User: The target is a DUF2513 domain-containing protein from Pseudomonas.

Target sequence: MVRDKNFAKSILQFVEMHDQSRGVNTDMAKLALINYPAMGDSFNYHLDLLVGGGYLRREFTADHAQSFLLLTWTGHDLLETL

Starting minibinder: NNSNSPFSERSEEEKANTRKRLQAFKDKIFQKKKKVADLAEKTKDPEKKKQLRKAARSLVEEMKSIESFIESL

Predicted starting complex, target first:
Amino acid sequence: MVRDKNFAKSILQFVEMHDQSRGVNTDMAKLALINYPAMGDSFNYHLDLLVGGGYLRREFTADHAQSFLLLTWTGHDLLETL
Amino acid sequence: NNSNSPFSERSEEEKANTRKRLQAFKDKIFQKKKKVADLAEKTKDPEKKKQLRKAARSLVEEMKSIESFIESL
Repeated sequence: MVRDKNFAKSILQFVEMHDQSRGVNTDMAKLALINYPAMGDSFNYHLDLLVGGGYLRREFTADHAQSFLLLTWTGHDLLETL
Repeated sequence: NNSNSPFSERSEEEKANTRKRLQAFKDKIFQKKKKVADLAEKTKDPEKKKQLRKAARSLVEEMKSIESFIESL
């Protein structure tokens, strides 16, 4: 997999735009941002990079069936440069 | 609608496909909400019943968020 800065930006933008009190549902973000099912792997790859880099925080429900994405301070800063 | 959104660059066919996927996901959330609400109705413990009803309300809020995004495409 190769890092796509435009796709990473799209993920950060989606989370910023659709933020709720609990963040953005990860599955909603994925389904909204992919144009075809095979892009799901690219979404997961970029999400892992953004969470691992501290630009997004991922919070799971107690049963781990769902998670929510929150844009961090450094995530806001990164989005402003992209 | 929003020219700065990555979604504004999509064709009408791509938007339609996105709506279909999100509608299917919303339907899955609806089915989960029904199961949680049915369980809440069967639950006798007042504290557990309250927690299940809160979970059902959260699922309704997720459905509303999905609907709002679909309308914005």

Reply: All structures and binding changes here are computed rather than measured, reflecting how a structure prediction model rates each variant's interface.

User: The first candidate carries P6Q and E62Y. The binder's loop residue Pro6 rests against target Ser10, and Glu62, in helix 2, against target Phe68. What happens?

Reply: It is predicted to bind far worse, so the starting design remains the incumbent. No reliable bound arrangement emerges. Losing proline's rigidity or adding tyrosine's bulk could be responsible.

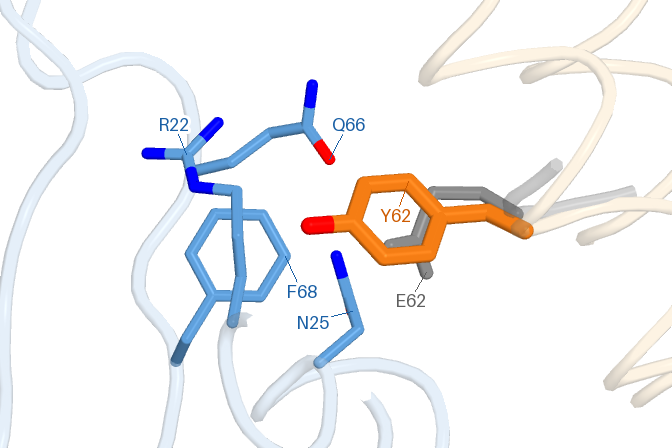
E62Y beside target Arg22, Asn25, Gln66 and Phe68, with the old side chain gray, the new one orange and target residues blue. Here and below, any dashes link polar atoms that lie close in one sampled model; the description keeps to bonds found in a majority of the models.

User: What about R10E with R21K? In the binder's loop, Arg10 hydrogen-bonds to target Asn35 and the backbone of Ala32 and Leu33. In helix 1, Arg21 bonds to the target backbone at Leu31 and Ile34, also leaning on Ile34.

Reply: The modelled interface deteriorates sharply, and the binder cannot be placed with confidence. Glutamate cannot donate arginine's hydrogen bonds, and lysine bridges backbone carbonyls less readily, so either mutation might hurt.

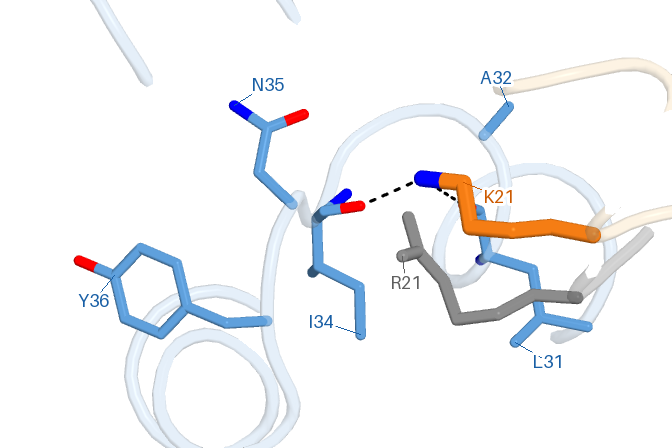
R21K with target Leu31, Ala32, Ile34, Asn35 and Tyr36.

User: And N2L with T18V? Loop residue Asn2 grazes target Met17, while Thr18 in helix 1 sits against target Ala32.

Reply: This candidate comes out ahead in the prediction and becomes the incumbent. Leu2 has no lasting contact, and Val18 brushes target Leu31, Ala32 and Ile34. Binder Arg21 gains packing against Leu31, while Phe7 leaves Ala32. Valine may suit this nonpolar patch better, though its effect is not isolated.

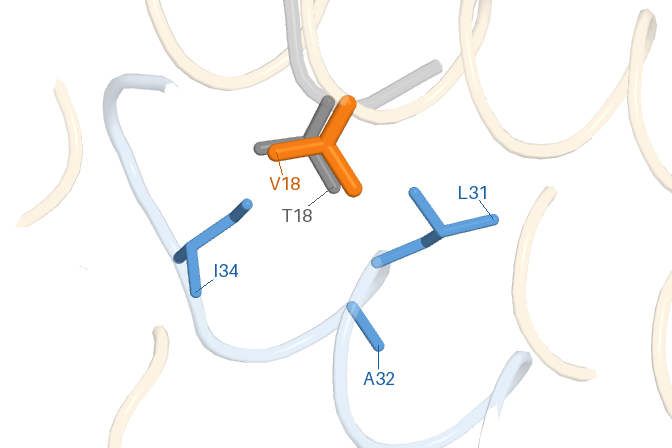
T18V near target Leu31, Ala32 and Ile34.

User: Next are F7L and K32V. Loop residue Phe7 touches target Phe14 and Leu33. Lys32, in helix 1, forms a salt bridge with target Asp63 and a hydrogen bond with Gln66.

Reply: The modelled interaction gets much weaker, and the pair is dropped. There is no dependable pose to inspect, but losing lysine's polar links is one plausible cause.

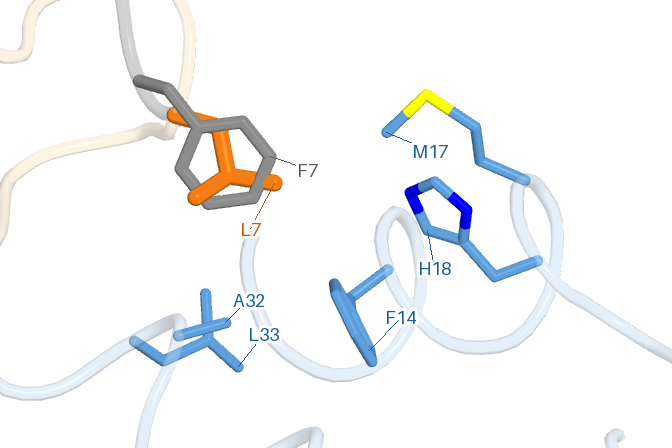
F7L among target Phe14, Met17, His18, Ala32 and Leu33.

User: How does A37V fare? Ala37, in helix 1, has no consistent target contact.

Reply: Predicted binding is essentially unchanged, so alanine stays. Valine finds no partner either, probably because this position lies outside the interface.

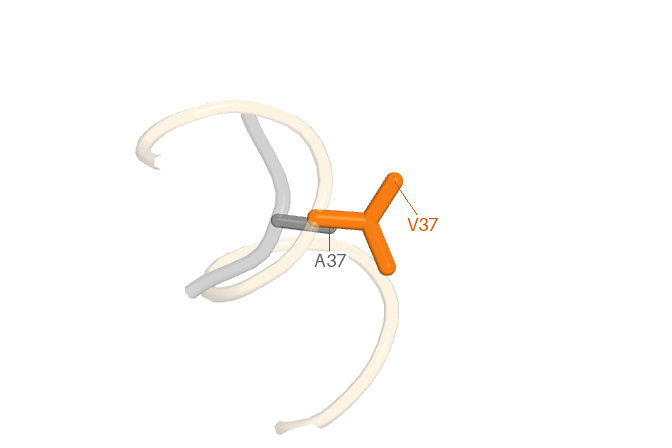
A37V, with no target residue close enough to draw.

User: What does E62T do? Binder Glu62 now only skims target Asn25 and Phe68.

Reply: The modelled interface improves, and the mutation is kept. Thr62 packs against target Asn25 and hydrogen-bonds to Gln66. Binder Ser58 gains bonds to target Arg22 and Gln66, and binder Leu59 settles against Gln66, although Arg21 stops packing against Leu31. A small polar side chain may let helix 2 sit closer than glutamate or tyrosine would.

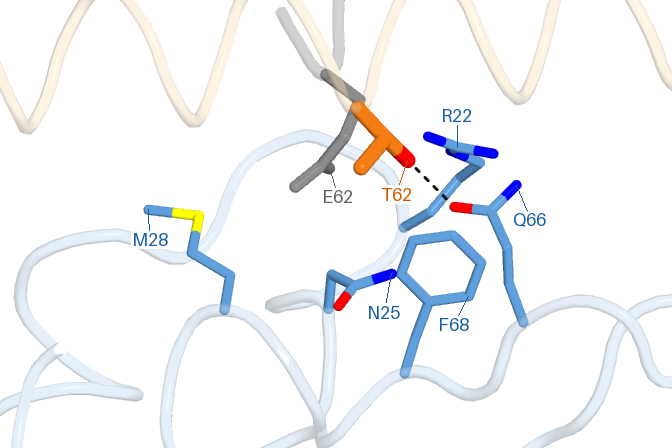
E62T with target Arg22, Asn25, Met28, Gln66 and Phe68.

User: What about F7L with S65E? Phe7 currently has no stable target contact. Ser65, in helix 2, hydrogen-bonds to target Gln20 and touches Met28.

Reply: The candidate is predicted to bind better and takes over as incumbent. Leu7 meets target Ala32, and Glu65 forms a salt bridge with target Arg22, which also gains hydrogen bonds from binder Ser58 and Thr62. Binder Leu22 and Thr62 lose their packing against Ala32 and Asn25, respectively. Charge pairing may help, but neither mutation can be credited alone. Since F7L is tolerated here, K32V looks the likelier cause of the earlier setback.

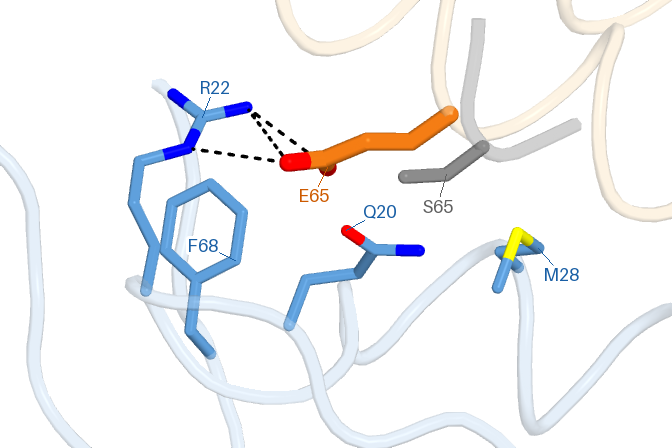
S65E near target Gln20, Arg22, Met28 and Phe68.

User: Consider N4G and R10Y, both in the loop. Asn4 grazes target Gln13. Arg10 still bonds to target Ala32, Leu33 and Asn35, and rests on Leu33.

Reply: The modelled interaction gets stronger, and both carry forward. Gly4 brushes target Gln13 and Met17, while Tyr10 keeps only the bond to Ala32's backbone. Binder Ser5 now packs against and bonds to target His18, and binder Glu61 bonds to target Ser21, though binder Ile66 leaves Met28. Position 10's own contacts don't explain the gain; perhaps the loop settles more favorably.

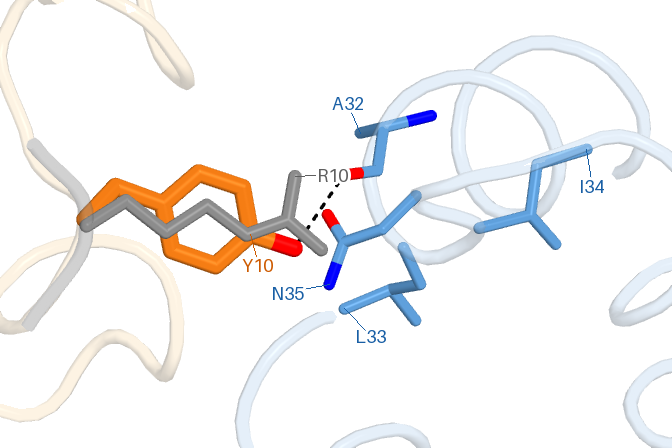
R10Y beside target Ala32, Leu33, Ile34 and Asn35.

User: And L59F with E61K, in helix 2? Leu59 lies against target Gln66. Glu61 bonds to target Ser21 and lies along Arg22, forming a salt bridge.

Reply: This pair falls far behind in the prediction and is discarded. The binder shifts, neither new residue holds a contact, and its Ser5 loses target Met17 and His18. Repulsion between lysine and Arg22 is plausible, though phenylalanine's bulk may contribute.

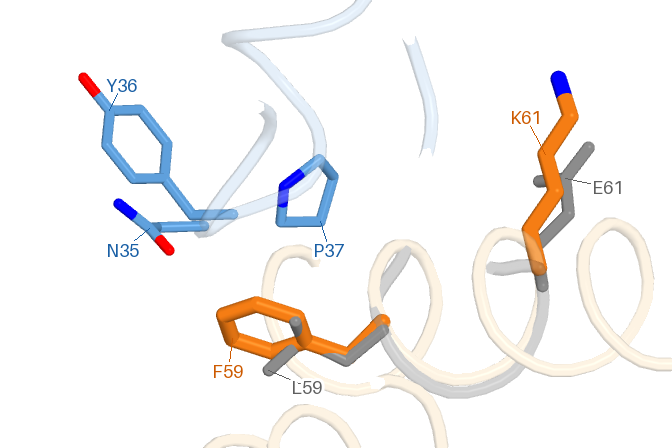
E61K and L59F with target Asn35, Tyr36 and Pro37, the old binder overlaid on the new pose.

User: What about R21Y with F25T, in helix 1? Arg21 bonds to the target backbone at Leu31 and Ile34, and Phe25 covers target Asn25, Asp27, Met28 and Leu31.

Reply: Binding is predicted to be far worse, so the incumbent stands. No trustworthy pose results. Tyrosine probably cannot reproduce arginine's bonds, and threonine offers much less packing surface than phenylalanine.

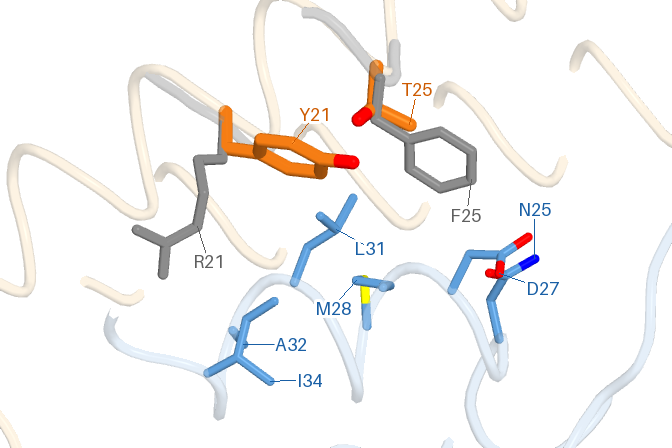
R21Y and F25T overlaid on the earlier pose, near target Asn25, Asp27, Met28, Leu31 and Ile34.

User: Suppose R21Y comes with L22Q instead. Arg21 makes those same bonds, and its neighbor Leu22 nestles against target Met28 and Leu31.

Reply: The modelled interface again deteriorates severely, with no convincing placement, and neither mutation is kept. R21Y is the shared suspect, but polar glutamine on a hydrophobic patch could be costly by itself.

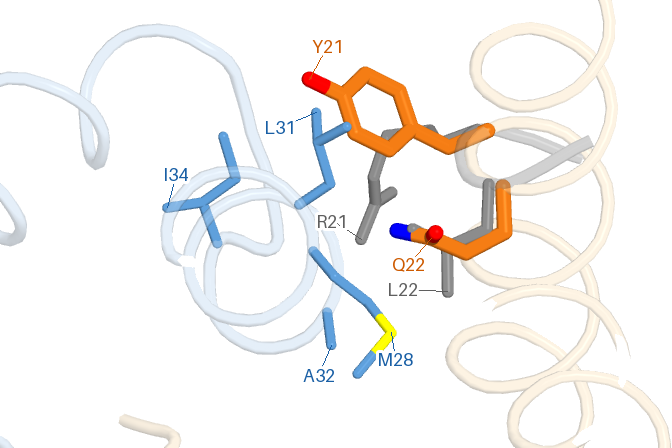
R21Y and L22Q overlaid on the earlier pose, near target Met28, Leu31, Ala32 and Ile34.

User: How about V18A alone? Binder Val18 now packs against target Ala32.

Reply: The prediction puts it far behind, so valine stays. The binder has no well-defined pose. With valine also present in the candidate that displaced threonine, this site seems to need both nonpolar character and enough bulk.

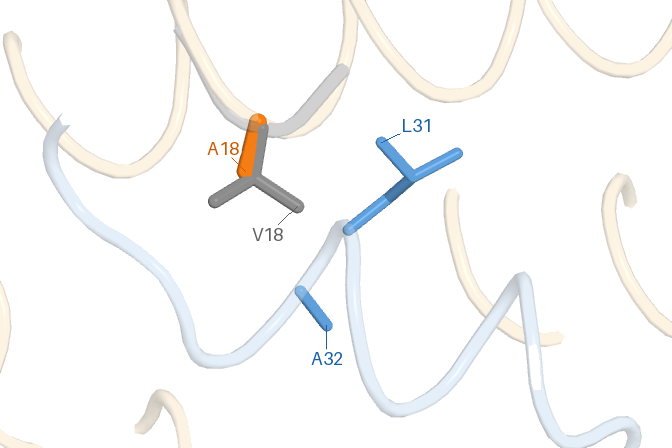
V18A overlaid on the earlier pose, beside target Leu31 and Ala32.

User: Next come F25M and L59M. Phe25 spans target Asn25, Asp27, Met28 and Leu31, and Leu59 touches target Gln66.

Reply: The modelled interaction weakens greatly, and the incumbent holds. Met25 keeps those contacts except Asn25, while Met59 scarcely reaches Gln66. Binder Ser5 loses packing against target His18, and binder Glu61 its bond to Ser21. Flexible methionines may seat the helices less firmly, though the blame cannot be divided.

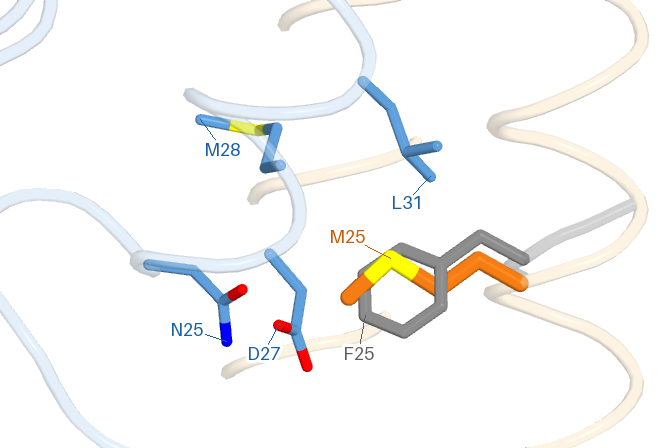
F25M with target Asn25, Asp27, Met28 and Leu31.

User: What do N1D and P6N do in the loop? Asn1 lightly touches target Met17, and Pro6 sits among target Ser10, Gln13, Phe14 and Leu33.

Reply: That candidate is predicted to bind much worse and is set aside. Neither new residue keeps a contact, and binder Ser5 loses target Met17 and His18. Proline's ring may both fill this site and shape the loop, although it is never mutated alone.

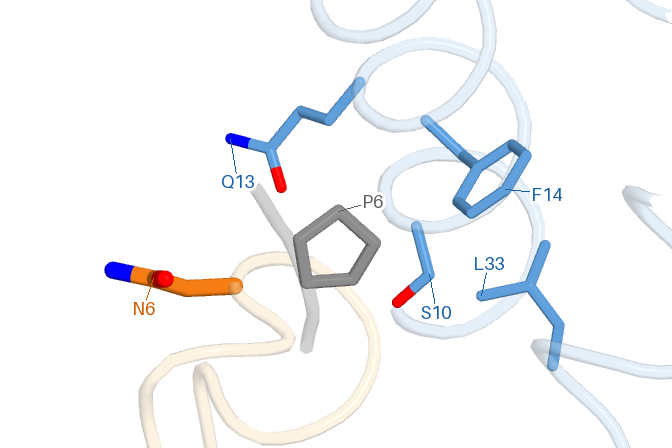
P6N among target Ser10, Gln13, Phe14 and Leu33.

User: And L22M? Binder Leu22 contacts target Met28 and Leu31.

Reply: It comes out about level in the prediction, so leucine remains. Met22 keeps both contacts and adds target Ala32, suggesting that a similarly sized hydrophobic side chain serves about equally well.

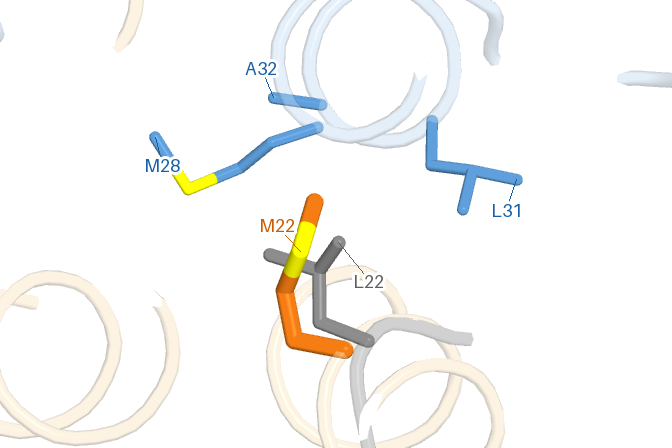
L22M beside target Met28, Leu31 and Ala32.

User: What about E61H? Binder Glu61 has its hydrogen bond to target Ser21, plus packing and a salt bridge with Arg22.

Reply: The modelled interface gets far worse, and glutamate is retained. His61 only packs against Arg22. Binder Ser5 also loses target His18, and binder Phe25 loses target Asn25. Together with the E61K candidate, this suggests that negative charge matters here.

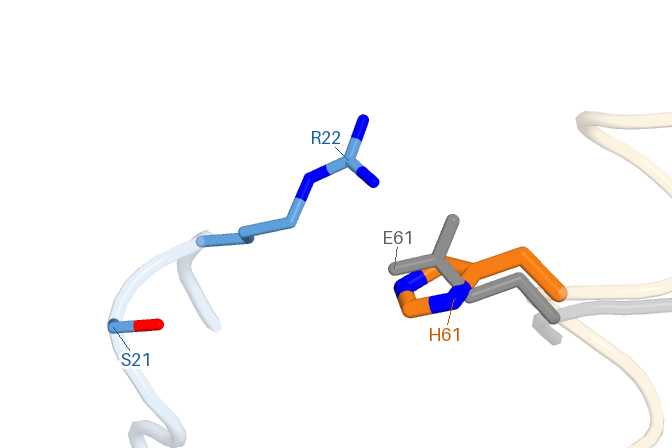
E61H next to target Ser21 and Arg22.

User: Which design is best overall?

Reply: The incumbent carrying N2L, N4G, F7L, R10Y, T18V, E62T and S65E is predicted to bind far better than the start, with a confidently modelled interface.

Its sequence: NLSGSPLSEYSEEEKANVRKRLQAFKDKIFQKKKKVADLAEKTKDPEKKKQLRKAARSLVETMKEIESFIESL

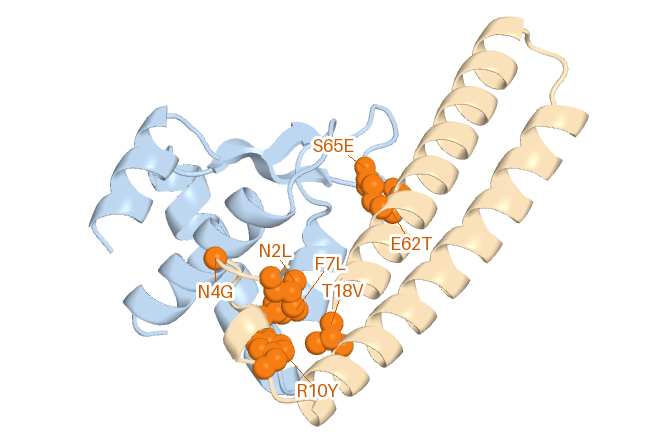
The final complex, with the target pale blue, the binder pale orange and side chains that differ from the start as orange spheres.

User: So what does this target want from a binder?

Reply: The predictions favor hydrophobic cover for target Met28, Leu31 and Ala32: valine at binder position 18, leucine or methionine at 22, and phenylalanine at 25. Binder Phe69, never varied, also reaches target Phe14 and His18, while Arg21 bonds to the target backbone alongside the patch.

On helix 2, they favor acidic Glu61 and Glu65 around target Arg22, with small polar Ser58 and Thr62 bonding to Arg22 and Gln66. In the binder's loop, they favor Ser5 against target His18, Pro6 and Leu7 against target Phe14, and Tyr10 bonding to Ala32.

They argue most directly against shrinking Val18 or removing Glu61's charge. Replacing Pro6, Arg21, Phe25 or Leu59 also looks risky, though that evidence comes only from paired mutations.